# Mutational analysis of a minibinder designed against RsfS

The target is the ribosomal silencing factor RsfS from Clostridia.

Target sequence: MLKQIVKVLDDKKSIDICVLKIDRISTIADYFVICSGTSVTHTKAIADELEEKMRESGLELLHKEGYDFGKWILMDYGSVIVHIFTKEERNFYDLERIWADAEKIGVDNLLQVNYNNT

Starting binder: SEIRERLREVYVRFVNALQRLVSGDNPEKKEVKKEALEGFIELLKTGEDFEEIAESITELIEERFPVSDEEAKEEFKQILIELVEALEEERRR

Folding the sequences together gives this model.
């Protein structure tokens, strides 16, 4: 599930994909996935593509919030919660700082396309 | 688990309610929304004193948003009550 989500976000040109492993510090999920779009049009397009690709794989979207507004879209896949922000909204809330005690998972390792340990 | 699902649903409701609070470009109201999110996430980290933190968030929202937002404020209060109840149930397990 996690690798699939990250691949779709990367294919849709999401910016600064960040994966936080939160399972040891909160009960709500195993991972947060945070990324940015360049506009509300782009954030909605990322959300649409993710929902389509995950449905094709038989993976159900449980909740979707903030789509109409488009500056902060939450997509709940149960063990993974995806946050799609515009850059301005992401920088304002700074969710990564709030979860700074979480382990970050290397996105390049999840994609296995450009394994580059630099 | 039932507790994981309950907490996740409460988080989803919180994010929705936060987005519906009308702040426009008012920096004080925007900062309140950021502070509320920070406090809510602190509660999700299974910390201590979550009743006191939840009251603090409720007071912050009531103080900084106008009376015309009473339905949104009441929704926040209900969400925080449900969060505290779910966290208490988790602690007992």
């Amino acid at each position: 599930m996690l690798k699939q989500i990250v691949k779709v976000l990367d294919d849709k040109k999401s910016i600064d994909i960040c994966v936080l492993k939160i399972d040891r510090i909160s009960t709500i999920a195993d991972y947060f996935v945070i990324c940015s779009g360049t506009s509300v049009t782009h954030t909605k397009a990322i959300a649409d593509e993710l929902e389509e690709k995950m449905r094709e794989s038989g993976l159900e979207l449980l909740h979707k919030e903030g789509y109409d507004f488009g500056k902060w879209i939450l997509m709940d896949y149960g063990s993974v919660i995806v946050h799609i922000f515009t850059k301005e909204e992401r920088n304002f809330y700074d969710l990564e700082r709030i979860w700074a005690d979480a382990e970050k998972i290397g996105v390049d390792n999840l994609l296995q396309v450009n394994y580059n340990n630099t | 688990s039932e507790i994981r699902e309950r907490l996740r649903e409460v988080y989803v409701r919180f994010v929705n309610a936060l987005q519906r609070l009308v702040s426009g470009d008012n920096p004080e109201k925007k900062e309140v929304k950021k502070e509320a999110l920070e406090g809510f996430i602190e509660l999700l980290k299974t910390g201590e004193d979550f009743e006191e933190i939840a009251e603090s968030i409720t007071e912050l929202i009531e103080e900084r948003f106008p009376v015309s937002d009473e339905e949104a404020k009441e929704e926040f209060k209900q969400i925080l009550i449900e969060l505290v109840e779910a966290l208490e149930e988790e602690r007992r397990r």

Every structure and effect reported here rests on a model's prediction of the interface, not on measurement.

## Helices 1 and 2 against the target's loops and sheet

The first step applies R8Q+E31F+L44E to the starting binder, the current lead. Binder R8 forms a salt bridge with target D76, E31 grazes target F92, and L44 rests on target I28. Predicted binding is reduced. Both Q8 and E44 hydrogen-bond to the target's backbone, which may not compensate for losing an ion pair and a hydrophobic side chain.

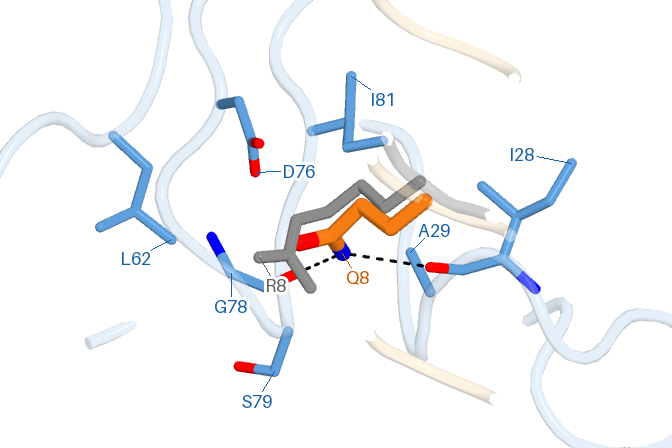
R8Q near target I28, D76 and G78, with the old side chain gray, the new one orange and target residues blue. Here and below, any dashes link polar atoms that lie close in one sampled model; the description keeps to bonds found in a majority of the models.

R8H+V12E+E38A alters the binder's salt bridges to target D76 and R97, along with V12, which lies against target H63 and E65. Predicted binding is greatly reduced. The model cannot place the binder reliably; removing both ion pairs is a plausible cause.

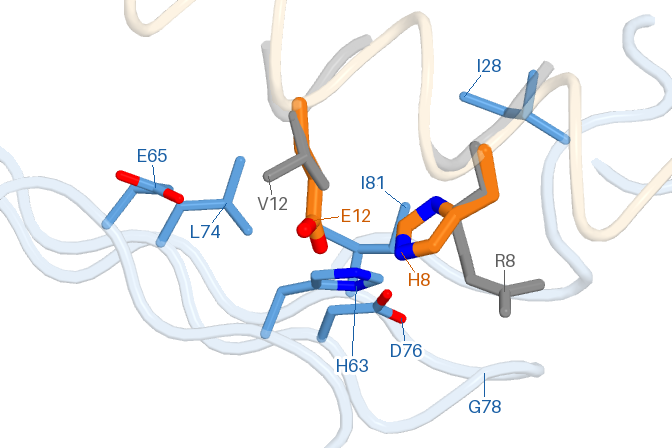
R8H and V12E, overlaid on the earlier pose, near target H63, E65 and D76.

In R4K+E9Q+E38L, the original R4 pairs with target D30 and hydrogen-bonds to the target's T27 backbone, E9 touches target H63, and E38 pairs with target R97. The set is predicted to impair binding. K4 keeps its salt bridge but not the hydrogen bond, and L38 cannot form an ion pair; either loss could matter.

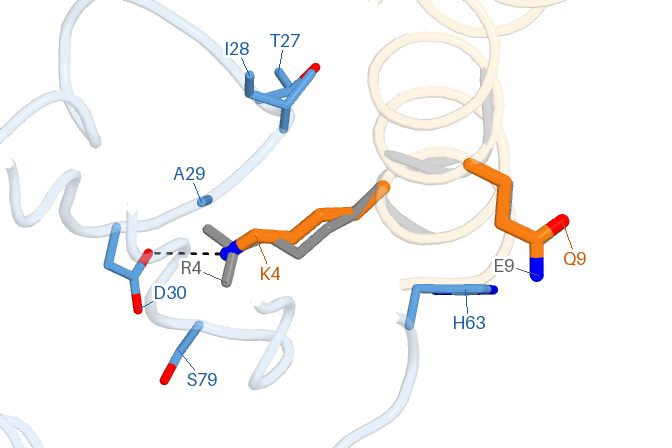
R4K and E9Q beside target T27, D30 and H63.

R4Q+V15G+E31D changes the same arginine, the peripheral E31, and V15, which covers target W72 and L74. By the model, this variant is far less likely to bind. No dependable pose emerges. Glutamine lacks the charge to pair with target D30, and glycine probably leaves a gap and weakens helix 1.

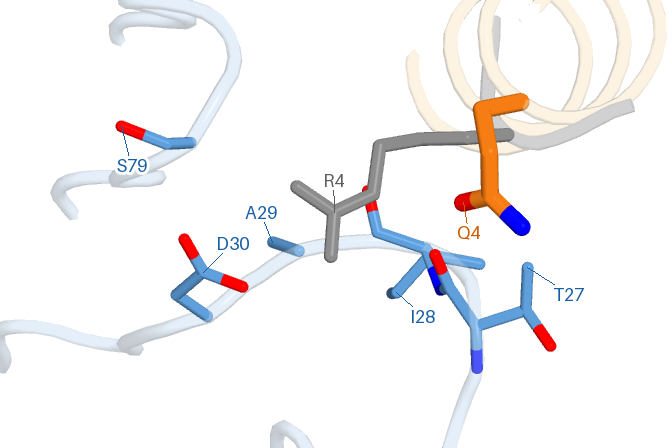
R4Q, overlaid on the earlier pose, near target T27 and D30.

On helix 2, K33R+I41Y replaces a lysine that skims target Y93 and an isoleucine seated against target I98 and W99. Predicted binding is reduced. Y41 additionally reaches target F32 and L95, so the contacts do not explain the decline, although the ring may be too bulky.

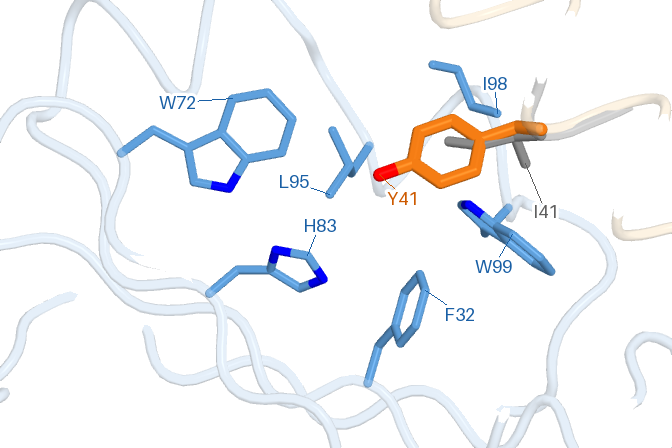
I41Y among target F32, L95, I98 and W99.

R4V+Q19E changes two residues that hydrogen-bond to the target's backbone, at T27 and W72 respectively. The pair is predicted to impair binding severely. Both bonds disappear, as does the salt bridge to target D30. Binder L7 and E90 also lose interactions with target T27, suggesting a looser hold on that loop.

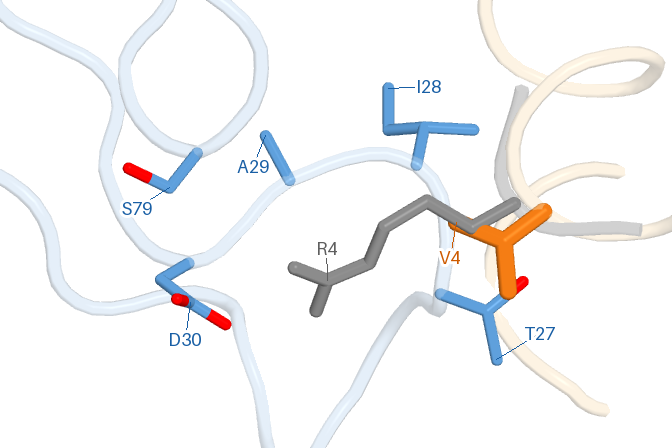
R4V next to target T27, I28 and D30.

R4Y+Y11R combines another change at binder R4 with one at Y11, which nestles among target I28, F32, L74 and I81 and hydrogen-bonds to target H83. Predicted binding falls sharply. The pose is uncertain, but a charge in this largely hydrophobic pocket is probably costly.

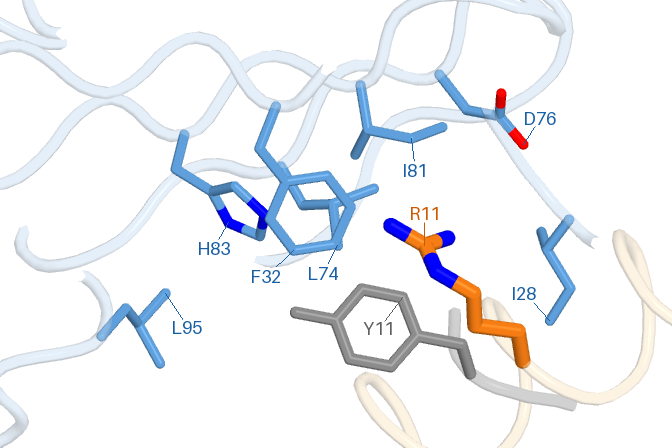
Y11R with target F32, L74, I81 and H83.

R4P+R8Q+Y11M replaces that tyrosine and the arginines paired with target D30 and D76. Binding is much less likely by the model, which finds no reliable arrangement. Neither salt bridge can survive, methionine lacks tyrosine's ring and hydroxyl, and proline may distort the helix.

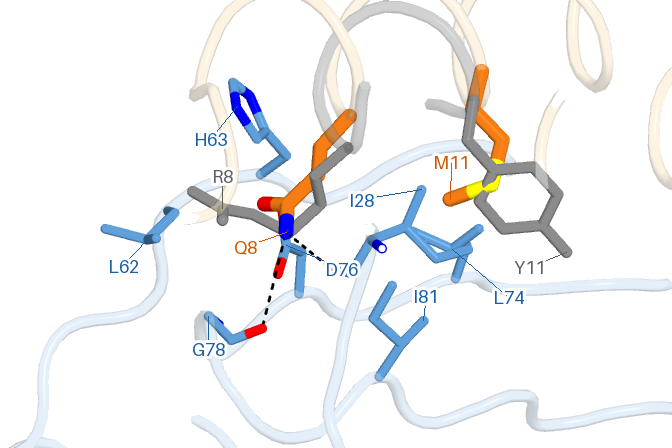
Y11M and R8Q with target L74, D76 and I81.

## Helix 4 and the target's T27 loop

S23A+E90K changes a serine with no stable target contact and a glutamate hydrogen-bonded to target T27. Predicted binding is improved, and this variant becomes the current lead. K90 also bonds to target T27 and A23 gains no partner, so the contacts offer no clear reason. Alanine's preference for helices may contribute.

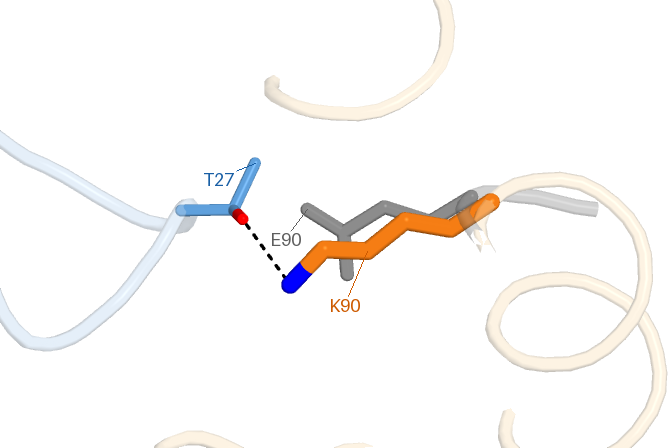
E90K beside target T27.

## The target's aromatic patch and adjoining sheet

In K34Q+I41Q, the original lysine hydrogen-bonds to the target's F92 backbone near the like-charged target R97, and the isoleucine meets target I98 and W99. The pair is predicted to impair binding. The glutamines keep the bond and the packing, but binder Y11 loses its hydrogen bond to target H83. A polar amide may suit the hydrophobic surroundings of position 41 poorly.

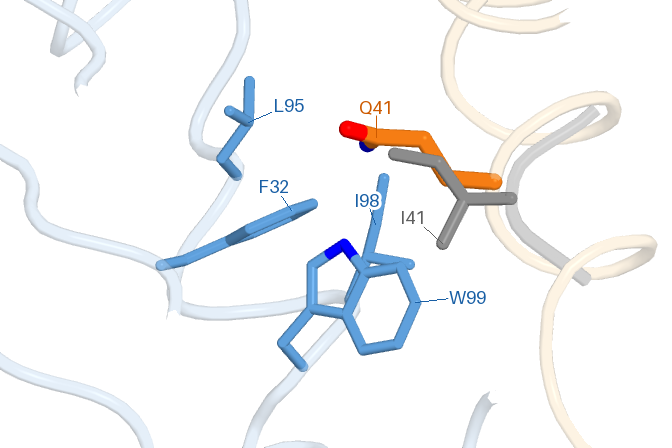
I41Q facing target I98 and W99.

N16F+L37M alters an asparagine hydrogen-bonded to target E65 and a leucine enclosed by target W72, Y93, L95 and I98. Predicted binding is reduced. F16 cannot make the hydrogen bond and M37 no longer touches target I98; either could be responsible.

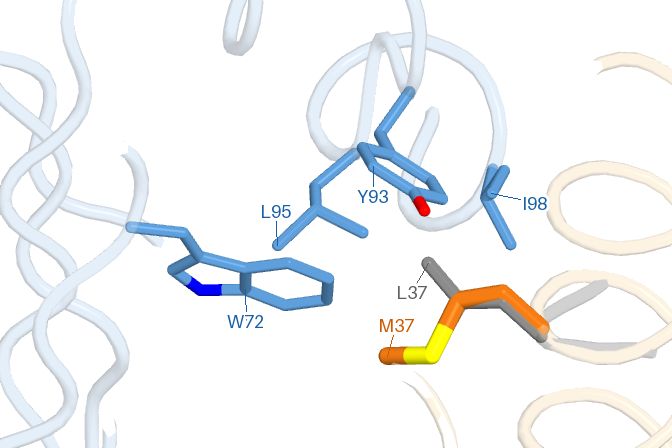
L37M among target W72, Y93, L95 and I98.

L7P+L37F+L44V changes that leucine and two others, L7 on target T27 and L44 on target I28. This design is far less likely to bind, by the model. F37 retains the leucine's partners, but V44 loses a backbone hydrogen bond to target S26, and binder R4 lets go of target T27 and A29. Proline may disturb the start of helix 1.

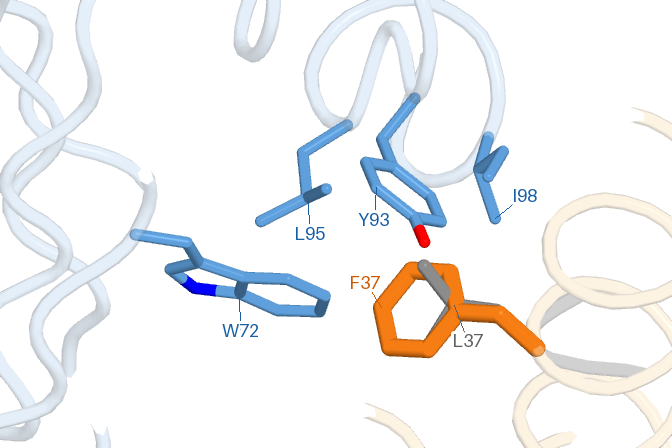
L37F with target W72, Y93, L95 and I98.

R8Q+L44I revisits the binder residues touching target D76 and I28, respectively. Predicted binding is reduced. I44 preserves the leucine's contacts and adds target W99, while Q8 again trades its salt bridge for hydrogen bonds to backbone. This suggests that the charge at position 8 matters, without isolating it.

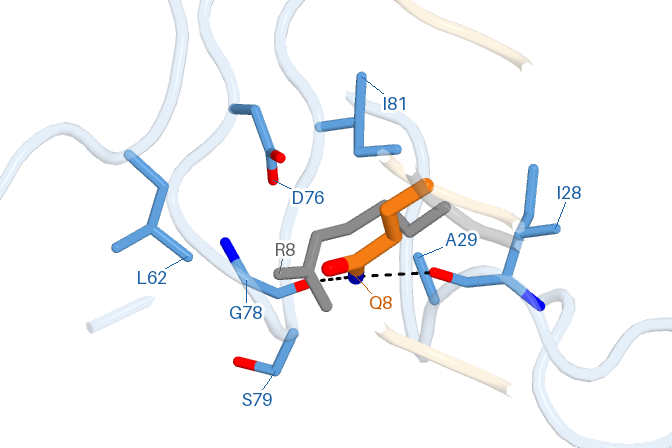
R8Q near target I28, D76 and G78.

V12E+K33Y replaces a valine now touching target H63, E65, L74 and D76, and the lysine skimming target Y93. Predicted binding is essentially unchanged, and the current lead stays. E12 keeps most of the packing despite the like charge of target D76, and Y33 finds no lasting partner. A new salt bridge from binder K30 to target E89 may offset some cost.

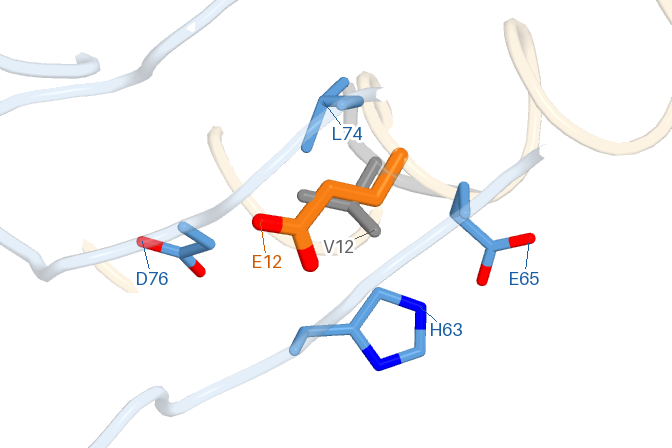
V12E facing target H63, E65, L74 and D76.

R8L+Q19F+L44F changes the partner of target D76, a glutamine bonded to the target's backbone at G66 and W72, and the leucine on target I28. It is predicted to impair binding greatly. No trustworthy pose results, plausibly because L8 and F19 cannot reproduce the polar interactions.

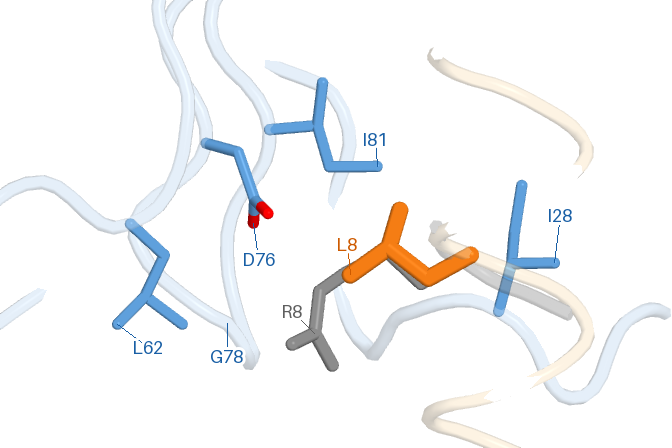
R8L with target D76, G78 and I81.

## The rim of the interface

K29V+K30A removes two lysines from helix 2: K29 has no persistent contact, and K30 leans on target F92. Binding is more likely by the model, and both mutations join the current lead. A30 still touches target F92 and V29 gains no partner, leaving the gain unexplained by contacts. Reduced repulsion within this lysine-rich stretch is one possibility.

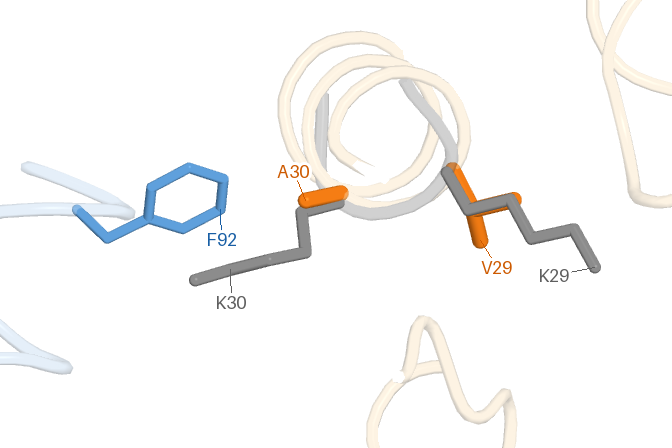
K30A and K29V with target F92.

E9L+L44A alters a glutamate that brushes target H63 and the leucine on target I28. Predicted binding is reduced. L9 settles against target H63 and A44 keeps the leucine's partners, though binder R4 loses touch with target I28. Alanine may cover that hydrophobic residue less well.

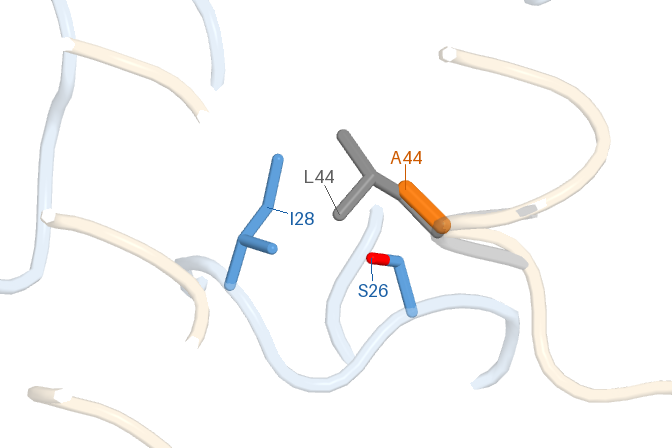
L44A beside target S26 and I28.

V10L+V22I+T58A involves three residues without stable target contacts. Predicted binding is about the same, and the mutations are not kept. I22 reaches target F69 while binder L18 leaves target Y93, small shifts that may cancel.

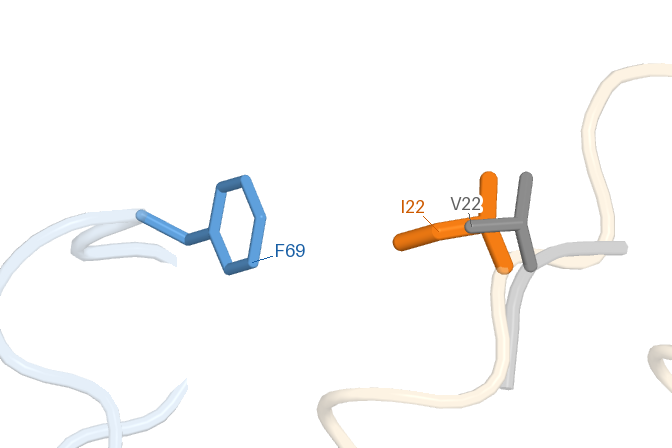
V22I near target F69.

In K33A+I41A+K45Q, the original K33 grazes target Y93 and I41 meets target I98 and W99. Binder K45 pairs with target D101, touches target W99 and hydrogen-bonds to the target's I98 backbone. The set is predicted to improve binding and is carried forward. Q45 keeps all but the salt bridge, A41 touches only target W99, and A33 remains marginal. Binder R8 and K34 gain contacts with target I28 and Y93, respectively, so smaller side chains may let the helices seat better.

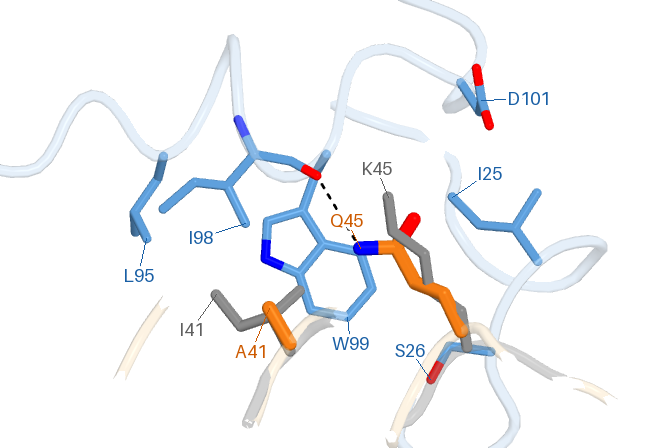
K45Q and I41A near target I98, W99 and D101.

## The whole interface

The best design carries S23A+K29V+K30A+K33A+I41A+K45Q+E90K. Its predicted binding is greatly improved over the start, and its interface is modelled with confidence.

Final binder: SEIRERLREVYVRFVNALQRLVAGDNPEVAEVAKEALEGFAELLQTGEDFEEIAESITELIEERFPVSDEEAKEEFKQILIELVEALEEKRRR

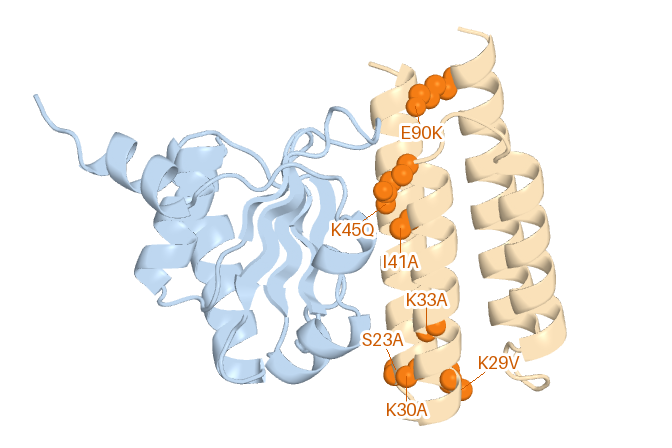
The final complex, with the target pale blue, the binder pale orange and mutated side chains as orange spheres.

Because every step combines mutations, preferences at single positions are inferences. On binder helix 1, the predictions favor arginines at 4 and 8 for target D30 and D76, tyrosine at 11 for the pocket beside target H83, and a hydrophobic V15 over target W72 and L74. They also favor the hydrogen-bonding amides of binder N16 and Q19.

On helix 2, they favor leucines at 37 and 44 for hydrophobic packing and E38 opposite target R97. The predicted gains come with smaller, uncharged residues at binder positions 29, 30, 33, 41 and 45, and with A23 plus K90. The predictions argue against replacing either anchoring arginine, putting proline or glycine in helix 1, burying a charge at 11, or placing a bulky or polar side chain at 41.